Q: The target is a SnoaL-like domain-containing protein from Alphaproteobacteria.

Target sequence: MTVKLPQPLVDYFAAKNRHDIDGMLIPFSPHATVRDEGKTHQGAVAIRDWMEATTRKYRVTVEVADATADGNAWRVAGIVSGNFPGSPATLHYNFTLADEGITRLDIGA

Starting minibinder: SSSMSSEEKAEEIARTLRLMRRRSREIVRVVERMRAGGDIDEDLDALEFVLIVFGALRRRLYAILND

Predicted starting complex, target first:
């Protein structure tokens, strides 16, 4: 059963679909970590740089296809369209949430 | 995009201010940790993050008010 996404995730994907870097960053916690394409980005500067670079390079949009929750962990399957070979592709966004926002995001195929 | 109704503006302003208030409390917490002799490098990194997000919220608020 598809469950409704927590507001921080709703905000993240909405901002991502607007290519709004500020909006994508707002839902994150101060000590968050992002893992994408085998690289780890930790802290505000690294995460913001990652958001800017990937948005500039790929101009992606994401249609959420499925979401499941396990405690504070959320697995979101997204159909991702953008400027990359093989678009569209399904990617999996694995979030960890806490009271202060997104503490971890791991993106994979 | 089309402009928001007065009611939509009021809702988005309230939501943005609630988020700004939450981030303000985080700023205070980080500063208090630094005053108490916390890990200065880690606390400065956390402070930088919260200030960047606070700035983003300020820009959002400004945009709504000038819509």
């Amino acid at each position: 059963m598809t469950v409704k996404l927590p507001q921080p995730l709703v905000d993240y994907f909405a901002a991502k679909n607007r290519h709004d870097i500020d909006g994508m960053l707002i839902p994150f916690s101060p000590h968050a970590t992002v893992r994408d394409e085998g690289k780890t980005h930790q802290g505000a500067v690294a995460i913001r740089d990652w958001m800017e670079a990937t948005t500039r390079k790929y101009r992606v949009t994401v249609e959420v296809a499925d979401a499941t929750a396990d405690g504070n962990a959320w697995r979101v399957a997204g159909i991702v369209s953008g400027n990359f070979p093989g678009s569209p592709a399904t990617l999996h966004y694995n979030f960890t949430l806490a009271d202060e926002g997104i503490t971890r995001l791991d993106i994979g195929a | 995009s089309s402009s928001m109704s007065s009611e939509e503006k009021a809702e988005e302003i309230a939501r943005t201010l609630r988020l700004m208030r939450r981030r303000s409390r985080e700023i205070v917490r980080v500063v208090e940790r630094m005053r108490a002799g916390g890990d200065i490098d880690e606390d400065l990194d956390a402070l930088e993050f919260v200030l960047i997000v606070f700035g983003a919220l300020r820009r959002r608020l400004y945009a709504i008010l000038n819509d």

Every structure and binding outcome discussed here is computed rather than measured.

Should swapping in E42Y and V50N, both in the binder's second helix, make it bind worse?

A: No, it is predicted to bind better. E42 has no steady contact, whereas Y42 rests against target H31 and makes a backbone hydrogen bond with it. Binder A46 also gains H31, while N50 only grazes target P30, where V50 packed. The hold on H31 may explain the gain, but neither swap is isolated. Both carry forward into the parent, the best design so far.

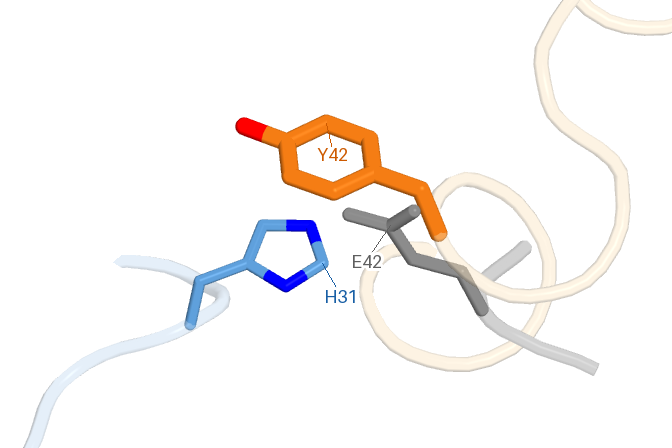
E42Y beside target H31, with the old side chain gray, the new one orange and target residues blue. In every panel, a dashed line is a polar contact in that particular model; some don't hold up in repeat predictions, and the text doesn't count them.

Q: What would you anticipate from V53F with R59N, in the same helix?

A: A large predicted decline, with no reliable placement on the target. In the parent, V53 packs against target I26, and R59 forms a salt bridge with target D22. Crowding by the ring, loss of the charge pair, or both could be responsible.

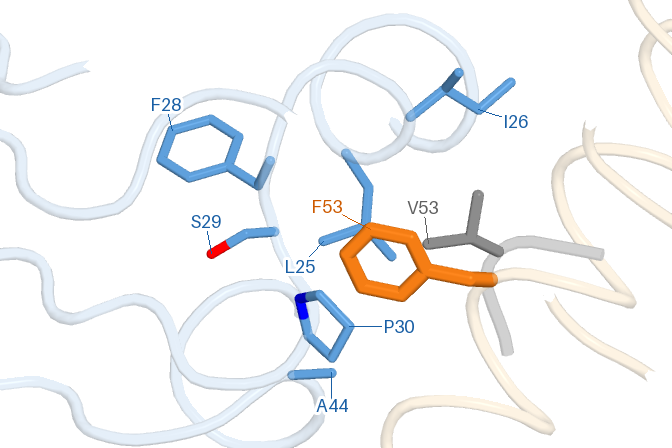
V53F with target L25, I26, F28 and their neighbors.

Q: Is I52M, also in the second helix, neutral for binding?

A: No, it is predicted to help. I52 touches target A44, and M52 keeps that contact while reaching target L25 and R48. A longer, flexible side chain seems to span this patch better. M52 joins the parent.

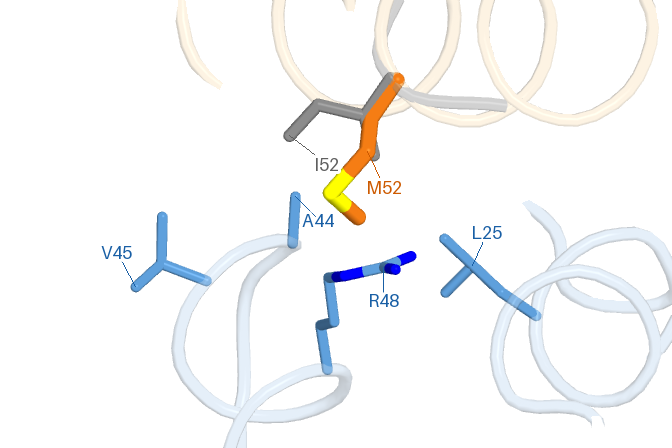
I52M among target L25, A44, V45 and R48.

Q: Does the V53L design gain or lose affinity?

A: It loses a great deal of predicted affinity. Valine's packing on target I26 gives way to a complex with no dependable pose. Leucine is also hydrophobic, so its size or shape is the likely problem.

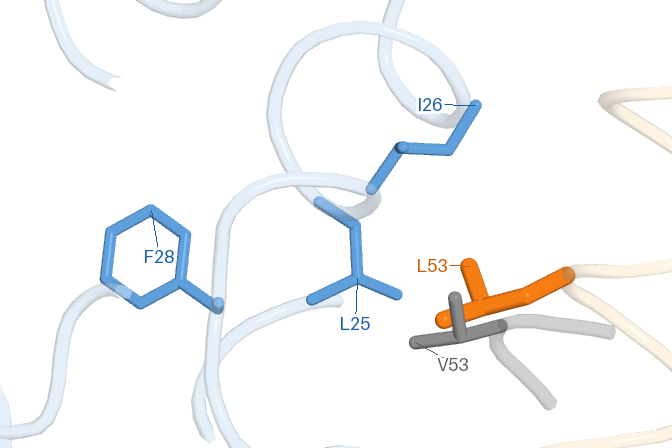
V53L beside target L25, I26 and F28.

Q: Is binding diminished with Y42H and V53M together?

A: Yes, predicted binding falls sharply. The parent's Y42 and V53 lie against target H31 and I26 respectively, but this design cannot be placed with confidence. Methionine may be too long here, though the histidine could share the blame.

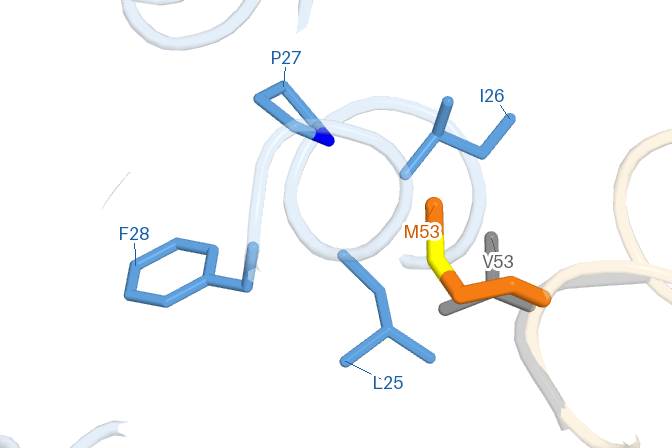
V53M laid onto the parent's pose, with target L25, I26, P27 and F28.

Q: Should F49Y, midway along the second helix, bind worse than the parent?

A: Yes, far worse in the prediction. F49 lies across target L25, F28, S29, P30, G43 and A44. Y49 adds a hydrogen bond to the F28 backbone but gives up L25 and G43. Binder D45 gains target H31, while binder R23 loses its bond to the target I26 backbone. Accommodating the hydroxyl may cost more than its bond returns.

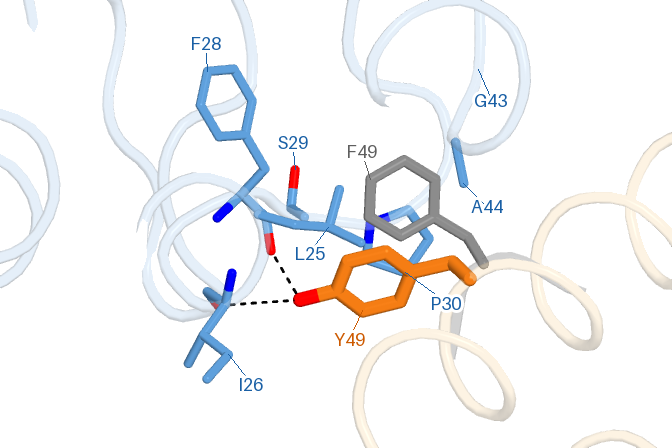
F49Y amid target L25, F28, S29, P30, G43 and A44.

Q: What do you expect from A56K, further along that helix?

A: A steep decline in modelled binding, with no trustworthy pose. A56 nestles against target D22 and I26. Lysine could in principle pair with D22, but there is probably too little room.

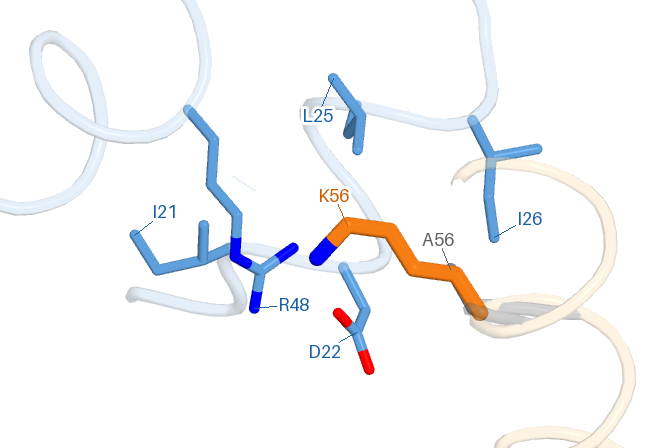
A56K laid onto the parent's pose, near target D22, L25, I26 and R48.

Q: Is F49M a neutral swap?

A: No, it brings a large predicted benefit. M49 keeps target F28, P30 and A44, releasing the ring's contacts with L25, S29 and G43. Binder D45 now packs against and hydrogen-bonds to target H31, while Y42 loses its backbone bond there. A slimmer, flexible side chain may let the helix seat better. This design becomes the parent.

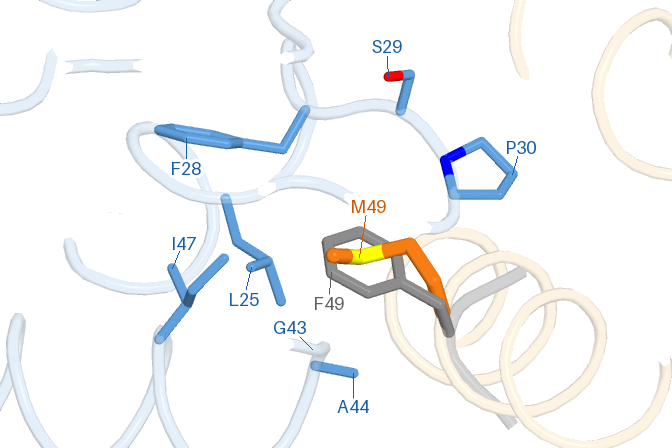
F49M with target L25, F28, P30, A44 and their neighbors.

Q: Does S5T, in the loop near the binder's N-terminus, gain or lose affinity?

A: Neither; predicted affinity is about the same. Neither serine nor threonine makes lasting contact with the target, and the parent keeps S5.

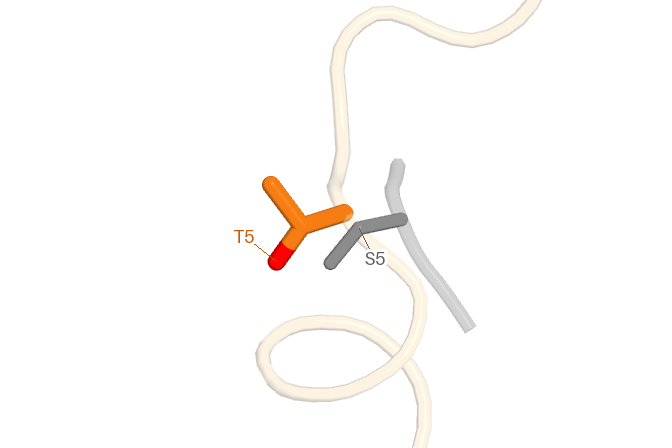
S5T, with no target residue close enough to draw.

Q: Is binding diminished by V53I?

A: Yes, greatly, according to the prediction. Isoleucine touches target L25 and I26 just as valine does. However, binder R23 loses its bond to the target I26 backbone and binder D45 leaves target H31, although N50 gains target P30. One extra carbon may be enough to nudge the surrounding interface apart.

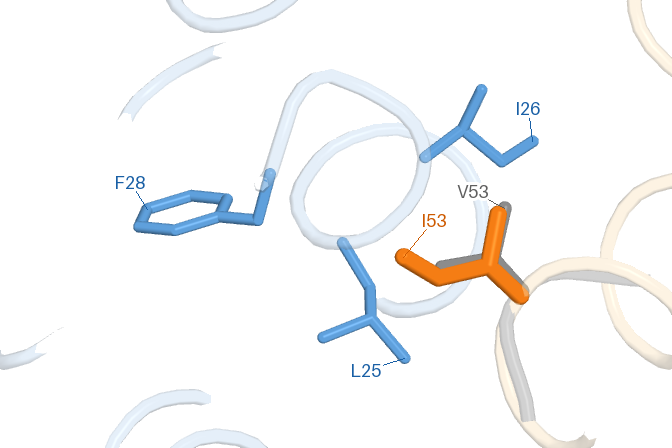
V53I beside target L25, I26 and F28.

Q: Should V53Q bind worse than the parent?

A: Yes, it is expected to bind far worse. Q53 gives up valine's packing on target L25 and hydrogen-bonds to the backbone of target L25, I26 and F28. Meanwhile binder R23 loses its own bonds to I26 and F28, so glutamine appears to displace a better partner.

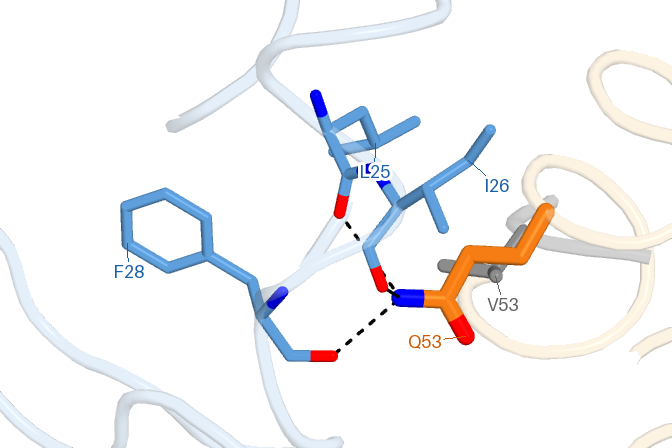
V53Q beside target L25, I26 and F28.

Q: What would you anticipate from E26Q, in the first helix, combined with V53I?

A: A decline in predicted binding. Binder E26 sits near the similarly charged target E100, whereas Q26 packs against it and binder R29 gains a salt bridge to it. I53 adds target F28 to valine's contacts, but binder D45 again leaves target H31. The drop is smaller than with V53I alone, suggesting that relieving the repulsion helps. Neither swap is kept.

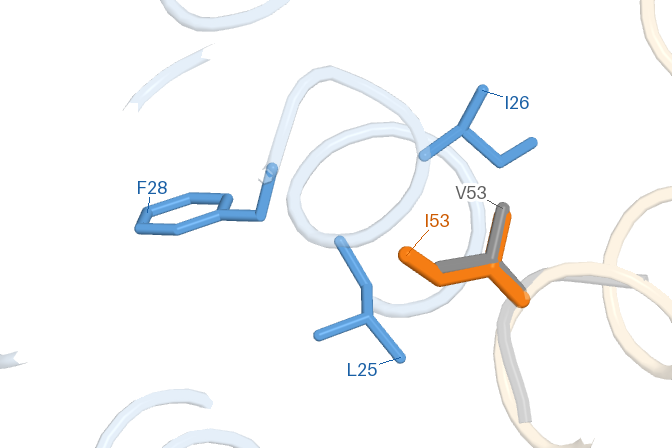
V53I in the paired design, with target L25, I26 and F28.

Q: Is Y42R neutral?

A: No, it is predicted to be very detrimental. Arginine still lies against target H31, but binder D45 loses its hold on that residue. An aromatic ring may suit the histidine better than a flexible, charged chain, though the contacts do not explain so large a drop.

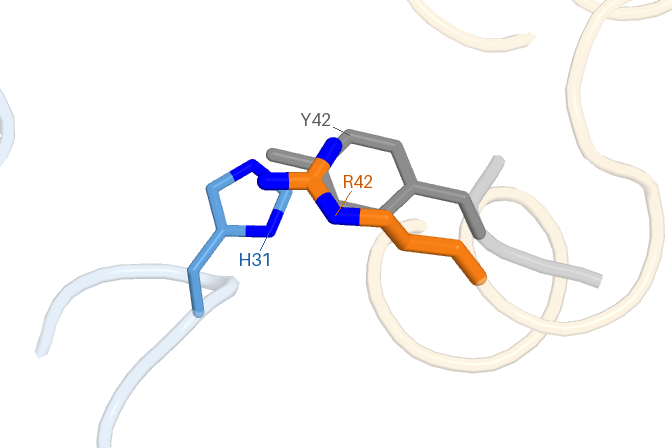
Y42R beside target H31.

Q: Does pairing S5T with the second-helix swap D45A gain or lose affinity?

A: Neither; computed affinity is roughly conserved. T5 still has no steady contact. A45 gives up aspartate's hydrogen bond to target H31 and only brushes target P30 and H31, while binder E48 gains target A44 and binder M49 gains target L25. That hydrogen bond therefore looks dispensable, or at least replaceable. The parent stays unchanged.

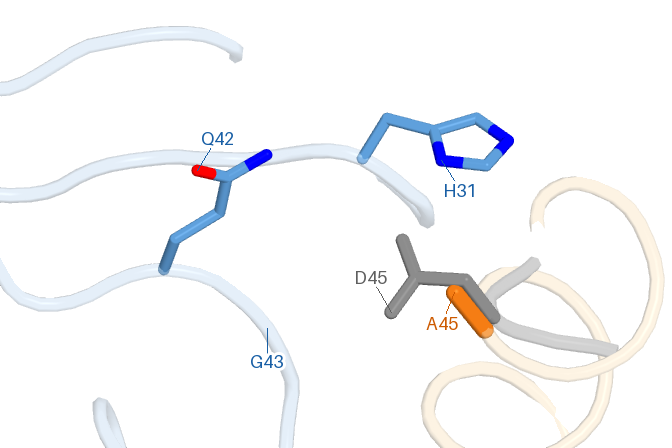
D45A near target H31, Q42 and G43.

Q: Is binding diminished with D45N?

A: Yes, it is predicted to weaken. N45 loses target H31 and merely skims target P30. Binder A46 also leaves P30, and M49 leaves target F28. The alanine design tolerates similar losses, so the contacts do not explain the difference.

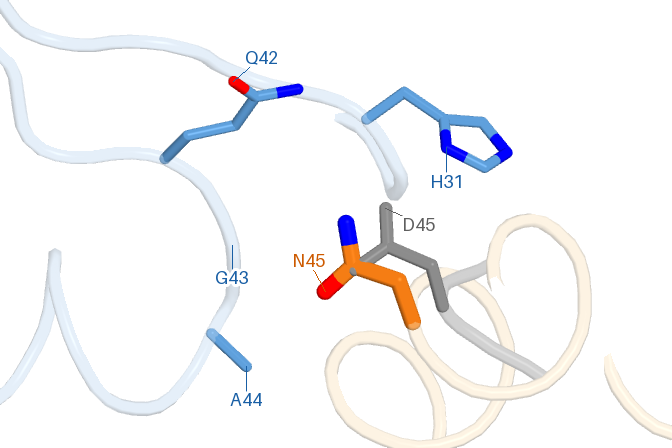
D45N near target H31, Q42, G43 and A44.

Q: Should M52F bind worse than the parent?

A: Yes, much worse as modelled. M52 touches target L25, A44, V45 and R48. Phenylalanine retains all but L25, and binder D45 parts from target H31. The rigid ring probably cannot follow methionine's path toward L25.

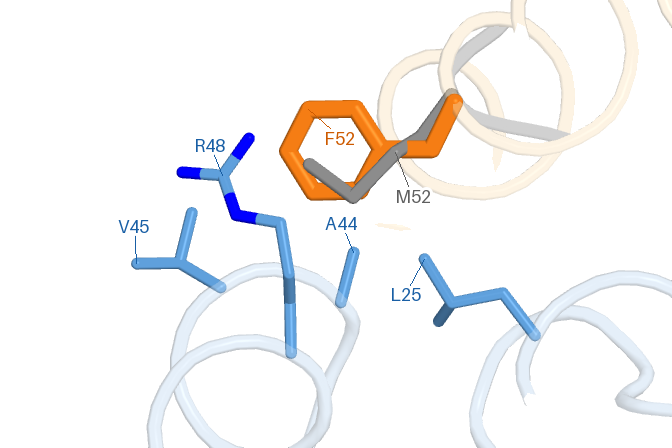
M52F among target L25, A44, V45 and R48.

Q: What do you expect from R23T, in the binder's first helix?

A: A large fall in predicted binding. R23 hydrogen-bonds to the backbone of target I26 and F28, whereas T23 makes no lasting contact. Threonine is presumably too short to bridge the gap.

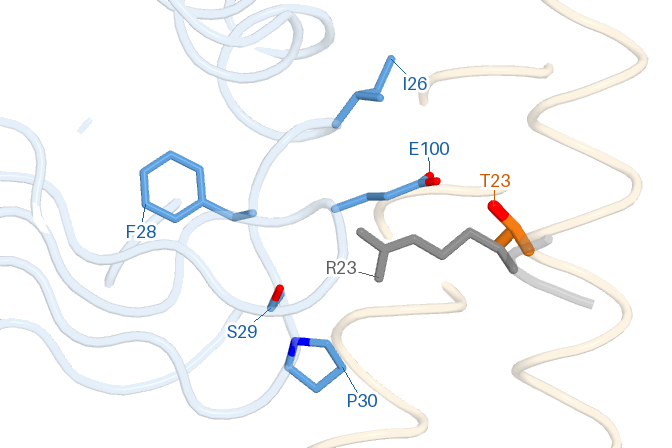
R23T with target I26, F28, S29, P30 and E100.

Q: Is R23W a neutral swap?

A: No, it is predicted to do considerable harm. W23 keeps a bond to the target I26 backbone and packs against target L25, P30 and A44, but loses the F28 bond. The binder shifts, and its Y42 comes off target H31. The bulky ring may compete for surface that the second helix otherwise occupies.

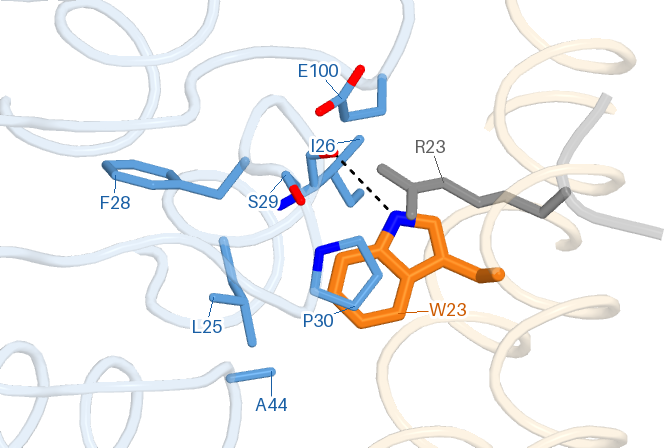
R23W with target L25, I26, F28, P30 and A44.

Q: Which design comes out best overall?

A: The one carrying E42Y, F49M, V50N and I52M. It has a confidently modelled interface and is predicted to bind far better than the start.

Final sequence: SSSMSSEEKAEEIARTLRLMRRRSREIVRVVERMRAGGDIDYDLDALEMNLMVFGALRRRLYAILND

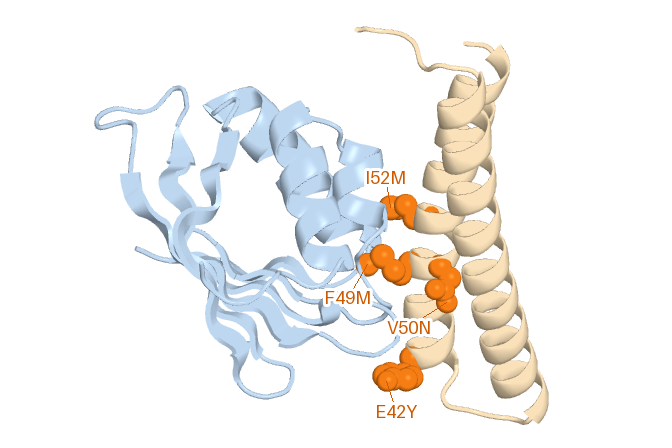
The final complex, with the target pale blue, the binder pale orange and side chains that differ from the start as orange spheres.

Q: What does this target want from a binder?

A: The predictions favor a closely fitted second helix over target L25, I26, F28, P30 and A44. On the binder, that means flexible methionines at 49 and 52 rather than aromatic rings, and small residues at 53 and 56. Every design that replaces V53 fares worse, as does the one with lysine in place of A56.

Around that core, they favor binder Y42 against target H31 and binder R23 reaching the backbone of target I26 and F28. Binder position 45 accepts aspartate or alanine better than asparagine. Binder R59 pairs with target D22, and removing the charge at binder 26 may help near target E100, though neither position is changed alone. Above all, the predictions favor avoiding extra bulk at 53 and 56, and avoiding new hydrogen bonds that come at the expense of those from R23.